The starting design is an antibody Fv modelled against a helical stretch and a nearby loop of a bacterial YCII-related domain-containing protein.

Starting design: VH: EVKLQESGGGLVQPGGSLKLSCATSGFKFKYYDMYWVRQTPEKRLEWVAYIESYNGNPYYPDTVKGRFTISRDNAKNTLYLQMSRLKSEDTAMYYCARELTNPILKYWGQGTTVTVSS VL: DIVLTQSPSSLSASLGDTITITCHASQNIDLFLSWYQQKPGNIPKLLIYKASNLATGVPSRFSGSGSGTGFTLTISSLQPEDIATYYCQQDYGTPITFGGGTKLEIK

Target: MYIIILTYQKDLSEVEKHLEAHRAYLDKHYASGHFIASGAQVPRVGGIILCKAGSRGEVEAIIAQDPFYQHQIATYQVIDFTPTKFSEEFGKVLS

Here is the predicted structure of the unmutated complex.
Amino acid sequence: MYIIILTYQKDLSEVEKHLEAHRAYLDKHYASGHFIASGAQVPRVGGIILCKAGSRGEVEAIIAQDPFYQHQIATYQVIDFTPTKFSEEFGKVLS
Amino acid sequence: EVKLQESGGGLVQPGGSLKLSCATSGFKFKYYDMYWVRQTPEKRLEWVAYIESYNGNPYYPDTVKGRFTISRDNAKNTLYLQMSRLKSEDTAMYYCARELTNPILKYWGQGTTVTVSS
Amino acid sequence: DIVLTQSPSSLSASLGDTITITCHASQNIDLFLSWYQQKPGNIPKLLIYKASNLATGVPSRFSGSGSGTGFTLTISSLQPEDIATYYCQQDYGTPITFGGGTKLEIK
Repeated sequence: MYIIILTYQKDLSEVEKHLEAHRAYLDKHYASGHFIASGAQVPRVGGIILCKAGSRGEVEAIIAQDPFYQHQIATYQVIDFTPTKFSEEFGKVLS
Repeated sequence: EVKLQESGGGLVQPGGSLKLSCATSGFKFKYYDMYWVRQTPEKRLEWVAYIESYNGNPYYPDTVKGRFTISRDNAKNTLYLQMSRLKSEDTAMYYCARELTNPILKYWGQGTTVTVSS
Repeated sequence: DIVLTQSPSSLSASLGDTITITCHASQNIDLFLSWYQQKPGNIPKLLIYKASNLATGVPSRFSGSGSGTGFTLTISSLQPEDIATYYCQQDYGTPITFGGGTKLEIK
């Protein structure tokens, strides 16, 4: 499982210009099962995406499709995370 | 061009019910959190409700929780506010608003007036 | 709830003046404060977001500053069209809350 941390590099007015394309990209990857959850950070400095993928290379390919990546709206940090403890409901997501 | 248009306001007695609508165009409605904000006769602005874009989760302040229900119809690009057990302090101009990015409110409708009096 | 206290509640000034309006938050809200202008008979208009960023189309004589609990809106070279009520709003916590407003009038 991967945690993708986005940090905005541009003003929110620039973020707005690409927001619909970014949300369509999220829809695509929710439909494929790659994305588990996503949301804004608090405070609002960027976002987080929880991702299921087979490798780091696959995650990087998924990121490359993001309009925020393509227009340099955000930088991306990828953390490889293997859950060793989790709630019963979260275990259903991992399988 | 982002457009928001409220309707459904009017005069209602205390304890009554009213349903507000906000018709939207010029953006992909399903992608945005949507807000109701009211302005009292004393010109105070109060957040009334918001509804999340993807999962449709509603949020309310304690002042209206249990009496008001926000909902959305993504197929019709329309936001709703069902108001019940109305009180005189609910008298206000009701605006719908769209986030710039959550929850900075850049786009506002013209408002619809709700008057609660006996 | 995070309480925003605006000061003053009303203000009378002359054309060409520089004026300041303050907004105090009951807890640290970082930079998550916006300013709105509402001219008489009009809807609220976003002026400033994230404490200091001008919204598109807002004249540069408007500026915002502050962080944490203390925030300021400054209007330089006051113009007749600046007659309005000004509101601060925080988006750090839920519920989002507004200040009580500052009514600006021209002498």

All structures and outcomes here are computed rather than measured, and real binding may differ. Numbering is sequential along each chain.

Heavy-chain Y31 and Y32 lie against the helix around target E20, while heavy-chain R98 and K106 form salt bridges with target E16. Light-chain Y49 rests on target L12, and light-chain F32 covers target P43 and R44 in the loop. Each candidate is built from the incumbent, the best design so far.

## Candidate 1

Relative to the starting design, heavy-chain K28R/K30Y with light-chain D30P/Y49F makes a poorer predicted binder. It has no reliable pose, so its contacts are unknown. Losing the charge that paired heavy-chain K30 with target D27 may contribute. The starting design stays.

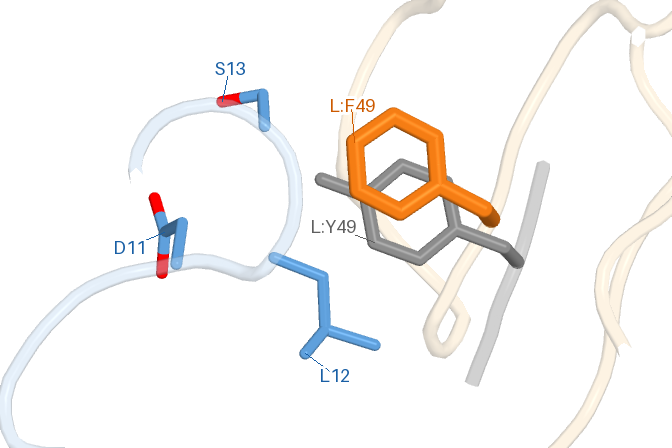
Light-chain Y49F near target D11, L12 and S13, with the old side chain gray, the new one orange and target residues blue. Throughout, dashed lines are the polar contacts of just the one model drawn; the discussion ignores those that don't recur across predictions.

## Candidate 2

Predicted binding after heavy-chain T101V/P103L is better than the incumbent's. Heavy-chain T101 only grazed the target, whereas valine, with a methyl in place of the hydroxyl, nestles against target Y8, L12 and V15. That plausibly suits this nonpolar patch, though the new leucine also sits more closely on target R44, so either replacement could be responsible. Both carry forward.

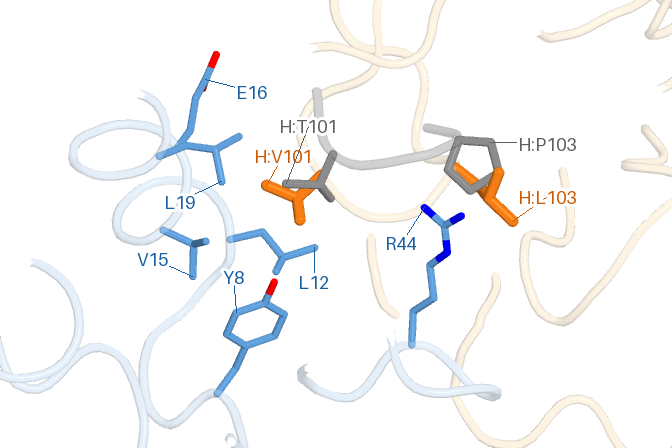
Heavy-chain T101V/P103L with target Y8, L12, V15 and R44.

## Candidate 3

For heavy-chain K106H with light-chain Y92S, the expected outcome is a loss in binding. Histidine, shorter and mostly neutral, gives up the salt bridge to target E16, and serine loses the tyrosine's contact with target P43. Small gains elsewhere apparently do not compensate.

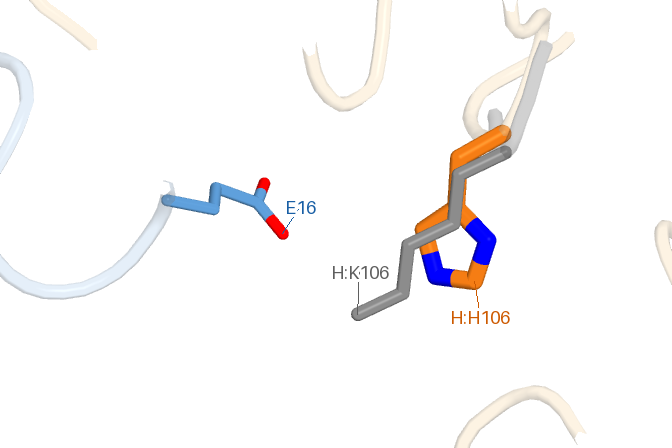
Heavy-chain K106H beside target E16.

## Candidate 4

Heavy-chain R98Y with light-chain F32V/K50L makes a far poorer predicted binder than the incumbent. Its placement is uncertain, but tyrosine cannot keep the arginine's salt bridge to target E16. The light-chain replacements also alter side chains that rested on target P43 and L12.

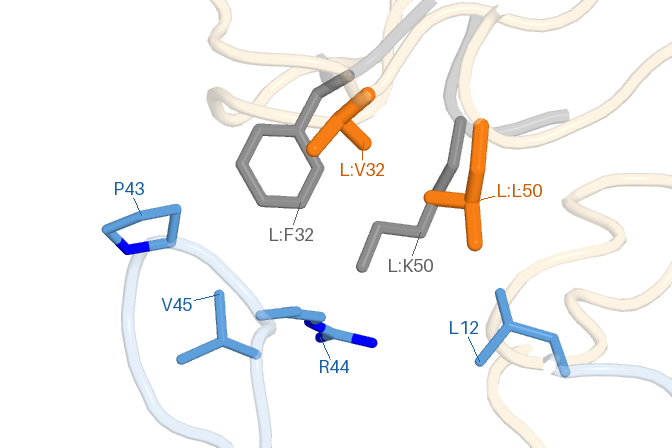
Light-chain F32V/K50L, overlaid on the earlier pose, near target L12 and P43.

## Candidate 5

Modelled binding after heavy-chain F27T/Y31T is far worse than the incumbent's. No dependable pose emerges. Heavy-chain Y31 lay across target E20 and R23 and hydrogen-bonded to target D27, a span probably beyond threonine. Heavy-chain F27 hardly met the target but may support its own loop.

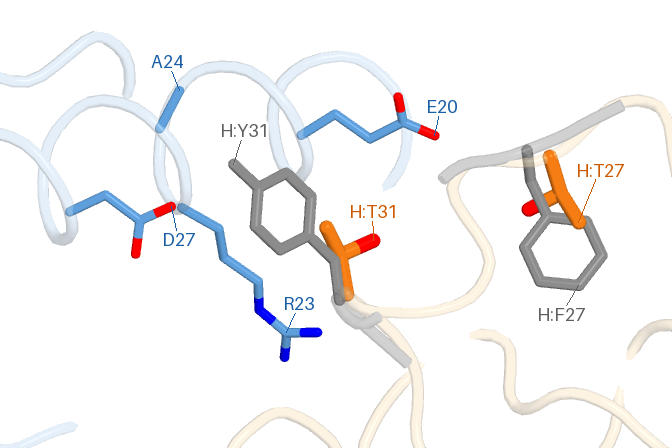
Heavy-chain F27T/Y31T, overlaid on the earlier pose, near target E20, R23 and D27.

## Candidate 6

Heavy-chain Y54R/I104R with light-chain Y92K brings a large predicted loss. Heavy-chain Y54 had hydrogen-bonded to target D27 and the backbone of target R23. The model cannot settle on a pose, but added positive charges near target R23, L12 and P43 would plausibly suit neither the basic nor the nonpolar surfaces.

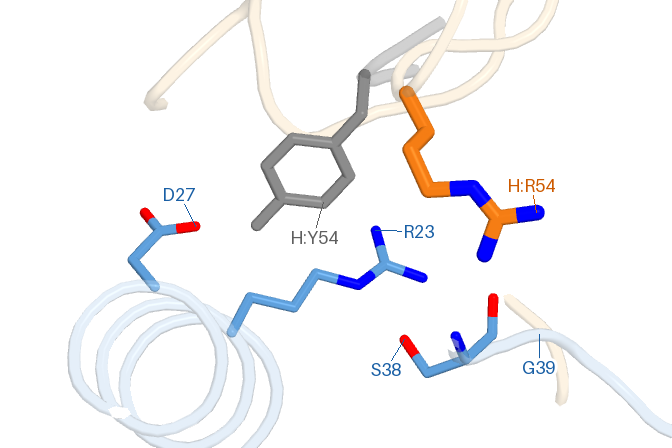
Heavy-chain Y54R, overlaid on the earlier pose, near target R23 and D27.

## Candidate 7

Against the incumbent, heavy-chain F27L/S53R/L103I with light-chain Y92R gives a weaker predicted binder. Heavy-chain R53 presses against target R23, suggesting charge repulsion. Heavy-chain I103 only brushes target R44, where leucine had packed, while light-chain R92 keeps the contact with target P43.

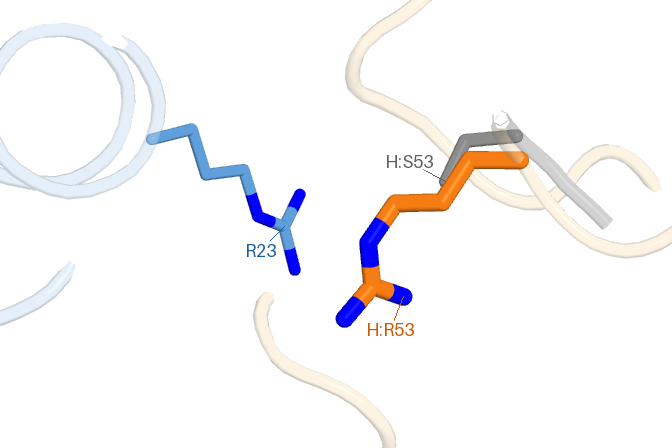
Heavy-chain S53R beside target R23.

## Candidate 8

Computed binding after heavy-chain N102L with light-chain D91G/G93N/T94N is better than the incumbent's. The leucine trades a hydrogen bond to the backbone of target R44 for contact with target Y8, while still touching that arginine. Light-chain N93 newly reaches target V42, and heavy-chain V101 and I104 settle onto target L19 and L12, respectively. Broader nonpolar contact may explain the gain, and all four replacements carry forward.

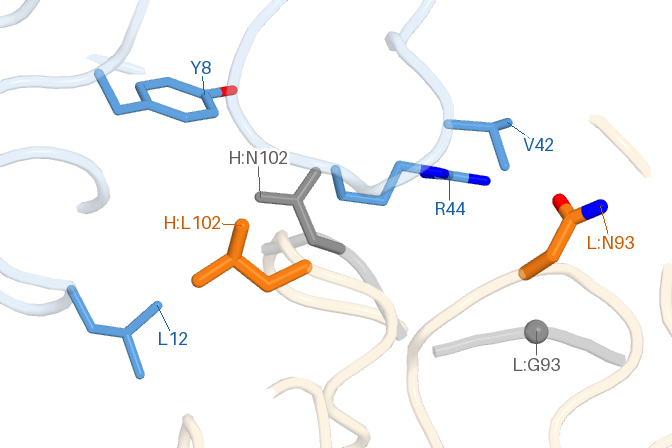
Heavy-chain N102L and light-chain G93N with target Y8, V42 and R44.

## Candidate 9

For heavy-chain Y32N/L100A/I104L with light-chain F32L, the expected result is a large loss. The candidate cannot be placed reliably. Heavy-chain Y32 had covered target L19 and E20, light-chain F32 had covered target P43 through V45, and the other two residues had met target L12. Losing both rings probably strips packing from helix and loop together.

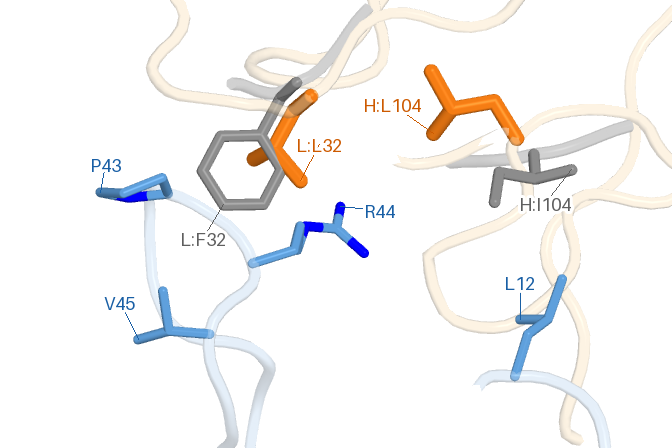
Light-chain F32L and heavy-chain I104L, overlaid on the earlier pose, near target L12, P43 and R44.

## Candidate 10

Heavy-chain K28M/Y54F makes a much poorer predicted binder than the incumbent. There is no trustworthy pose, and the old contacts do not explain the drop: heavy-chain K28 bonded to target E20 through its own backbone, and heavy-chain Y54 only skimmed target R23 and D27.

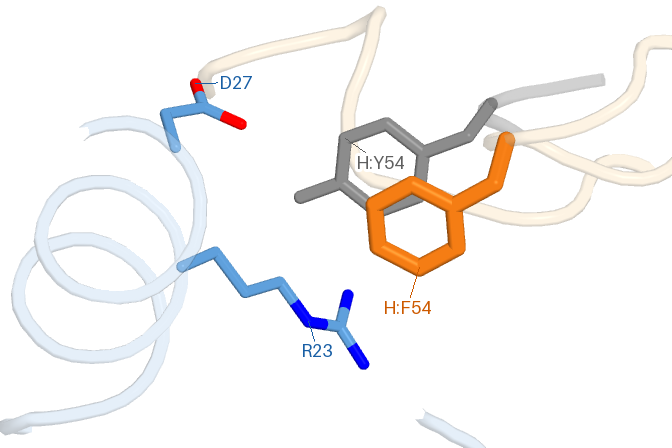
Heavy-chain Y54F, overlaid on the earlier pose, near target R23 and D27.

## Candidate 11

Predicted binding after heavy-chain K28Y/L102D/K106Y with light-chain F32E falls far below the incumbent's. Although the new pose is unresolved, acids replace nonpolar side chains that lay on target Y8 and the loop around target R44, and a salt bridge to target E16 is forfeited. Any attraction to the arginine seems insufficient to repay these losses.

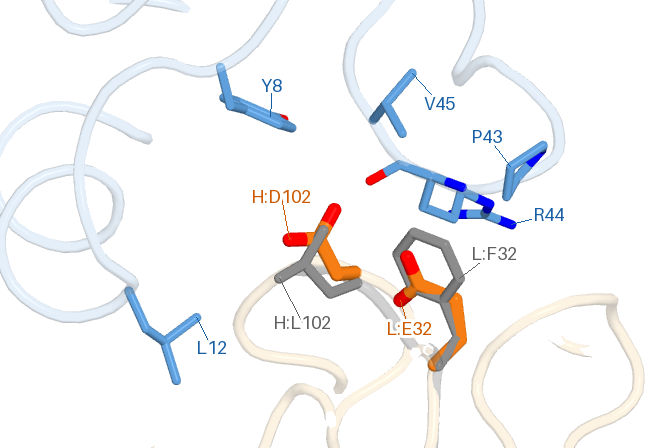
Heavy-chain L102D and light-chain F32E, overlaid on the earlier pose, near target Y8, P43 and R44.

## Candidate 12

The computed outcome of heavy-chain Y31L/Y54L/V101L/L103F is a large loss. With no firm pose, the cause is uncertain. Leucine cannot reproduce the hydrogen bond from heavy-chain Y31 to target D27, and the bulkier CDR-H3 residues may crowd target V15, L19 and R44.

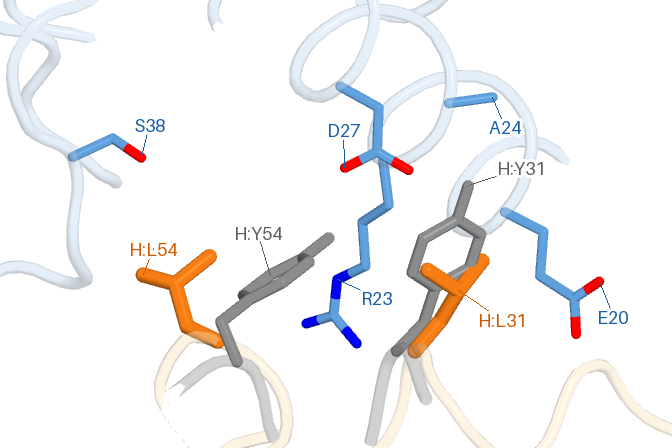
Heavy-chain Y31L/Y54L, overlaid on the earlier pose, near target E20, R23 and D27.

## Candidate 13

Heavy-chain E99G with light-chain D30E/N53S makes a roughly equivalent predicted binder. Glycine drops a salt bridge to target R44, perhaps offset as heavy-chain Y54 gains contacts with target R23 and D27. The light-chain positions make little or no contact before or after. The incumbent stays.

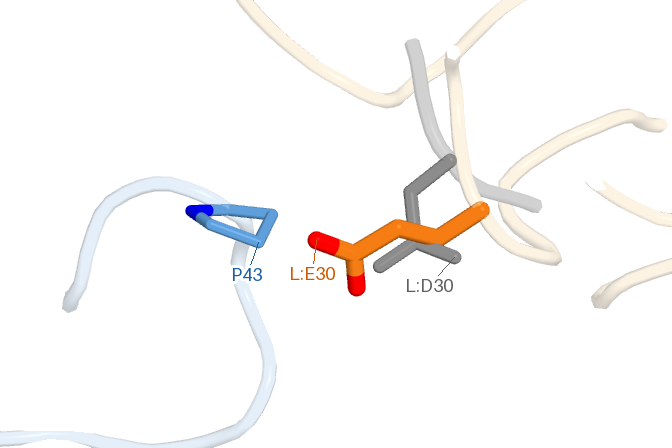
Light-chain D30E beside target P43.

## Candidate 14

Expected binding after heavy-chain I104V with light-chain Y49D is on par with the incumbent's. Both positions still lean on target L12, although the tyrosine's hydrogen bond to that residue's backbone disappears, suggesting that the bond is dispensable. Neither replacement is kept.

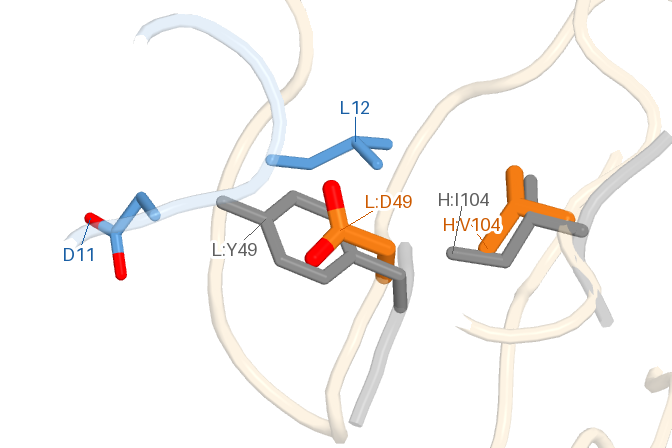
Light-chain Y49D and heavy-chain I104V with target D11 and L12.

## Candidate 15

Heavy-chain E99G/V101T produces a large predicted loss, leaving no convincing pose. The same glycine was tolerated in candidate 13, which points toward the threonine: it returns a hydroxyl to where valine met nonpolar target V15 and L19. The two replacements could also be harmful in combination.

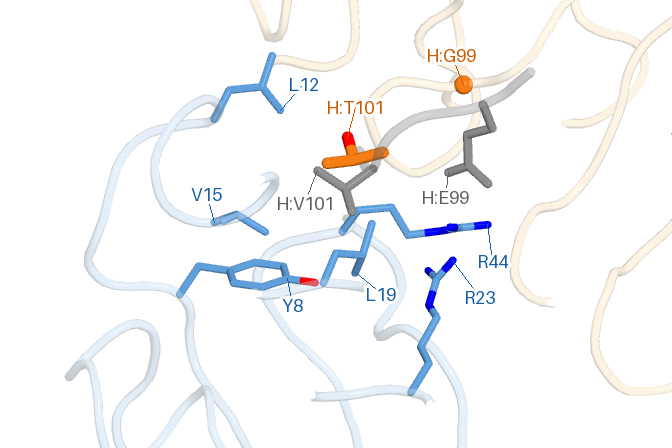
Heavy-chain E99G/V101T, overlaid on the earlier pose, near target V15, L19 and R44.

## Candidate 16

Relative to the incumbent, heavy-chain L100V/L103P with light-chain A55N makes a better predicted binder. The valine keeps target L12 but releases target E16, the restored proline rests on target R44, and the asparagine makes no lasting contact. Target R44 loses its packing with heavy-chain L102 but gains a salt bridge to heavy-chain D33 and a hydrogen bond to the backbone of heavy-chain V101. A subtly reshaped CDR-H3 may allow these bonds. All three replacements carry forward.

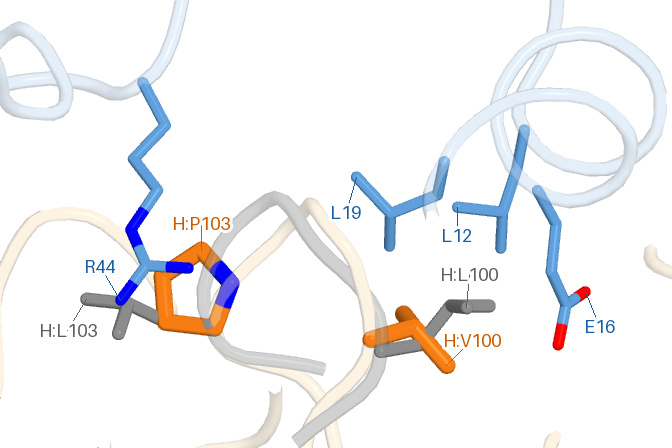
Heavy-chain L100V/L103P with target L12, E16 and R44.

## Candidate 17

Modelled binding after heavy-chain P103L/K106Y is worse than the incumbent's. Leucine still meets target R44, but that arginine's bonds to heavy-chain D33 and V101 vanish. Tyrosine also surrenders the salt bridge to target E16, so either replacement may be responsible.

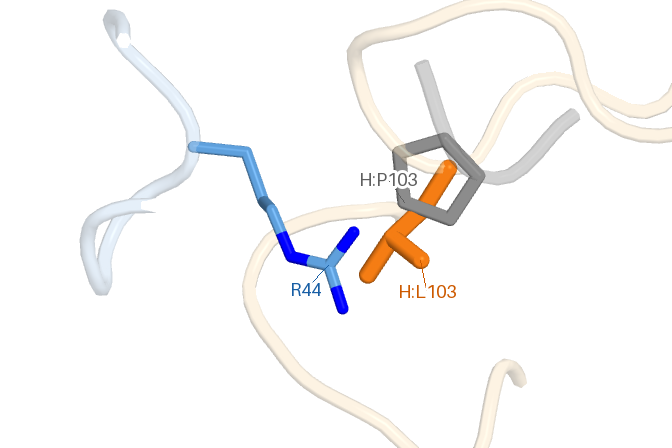
Heavy-chain P103L beside target R44.

## What the predictions favor

Candidate 16 is the best overall, predicted to bind far better than the start, with moderate confidence in its interface. It carries heavy-chain L100V/T101V/N102L and light-chain A55N/D91G/G93N/T94N.

Final design: VH: EVKLQESGGGLVQPGGSLKLSCATSGFKFKYYDMYWVRQTPEKRLEWVAYIESYNGNPYYPDTVKGRFTISRDNAKNTLYLQMSRLKSEDTAMYYCAREVVLPILKYWGQGTTVTVSS VL: DIVLTQSPSSLSASLGDTITITCHASQNIDLFLSWYQQKPGNIPKLLIYKASNLNTGVPSRFSGSGSGTGFTLTISSLQPEDIATYYCQQGYNNPITFGGGTKLEIK

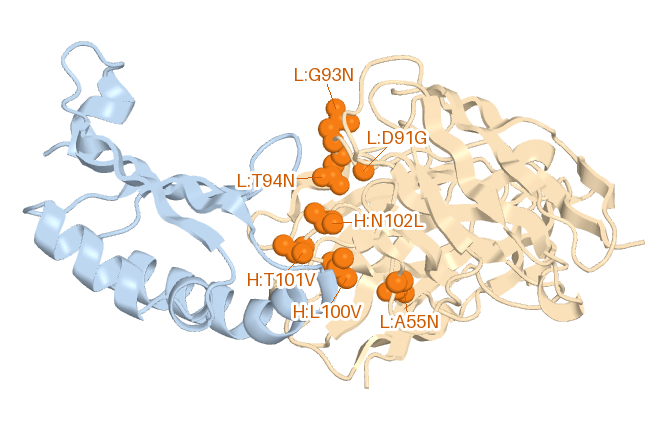
The final complex, with the target pale blue, the binder pale orange and side chains that differ from the start as orange spheres.

Because replacements came in groups, preferences at single positions are inferences. The predictions favor aliphatic side chains at heavy-chain 100 to 102, especially valine at 101, against target Y8, L12, V15 and L19. Around that patch they favor complementary charges: heavy-chain R98 and K106 for target E16, and heavy-chain D33 and E99 for target R44, though the glutamate appears less essential. Aromatic rings complete the interface, with heavy-chain Y31 and Y32 on the helix and light-chain F32 on the loop.

They disfavor removing those rings, giving up the salt bridges to target E16, placing polar side chains at heavy-chain 101 or 102, and adding positive charge beside target R23.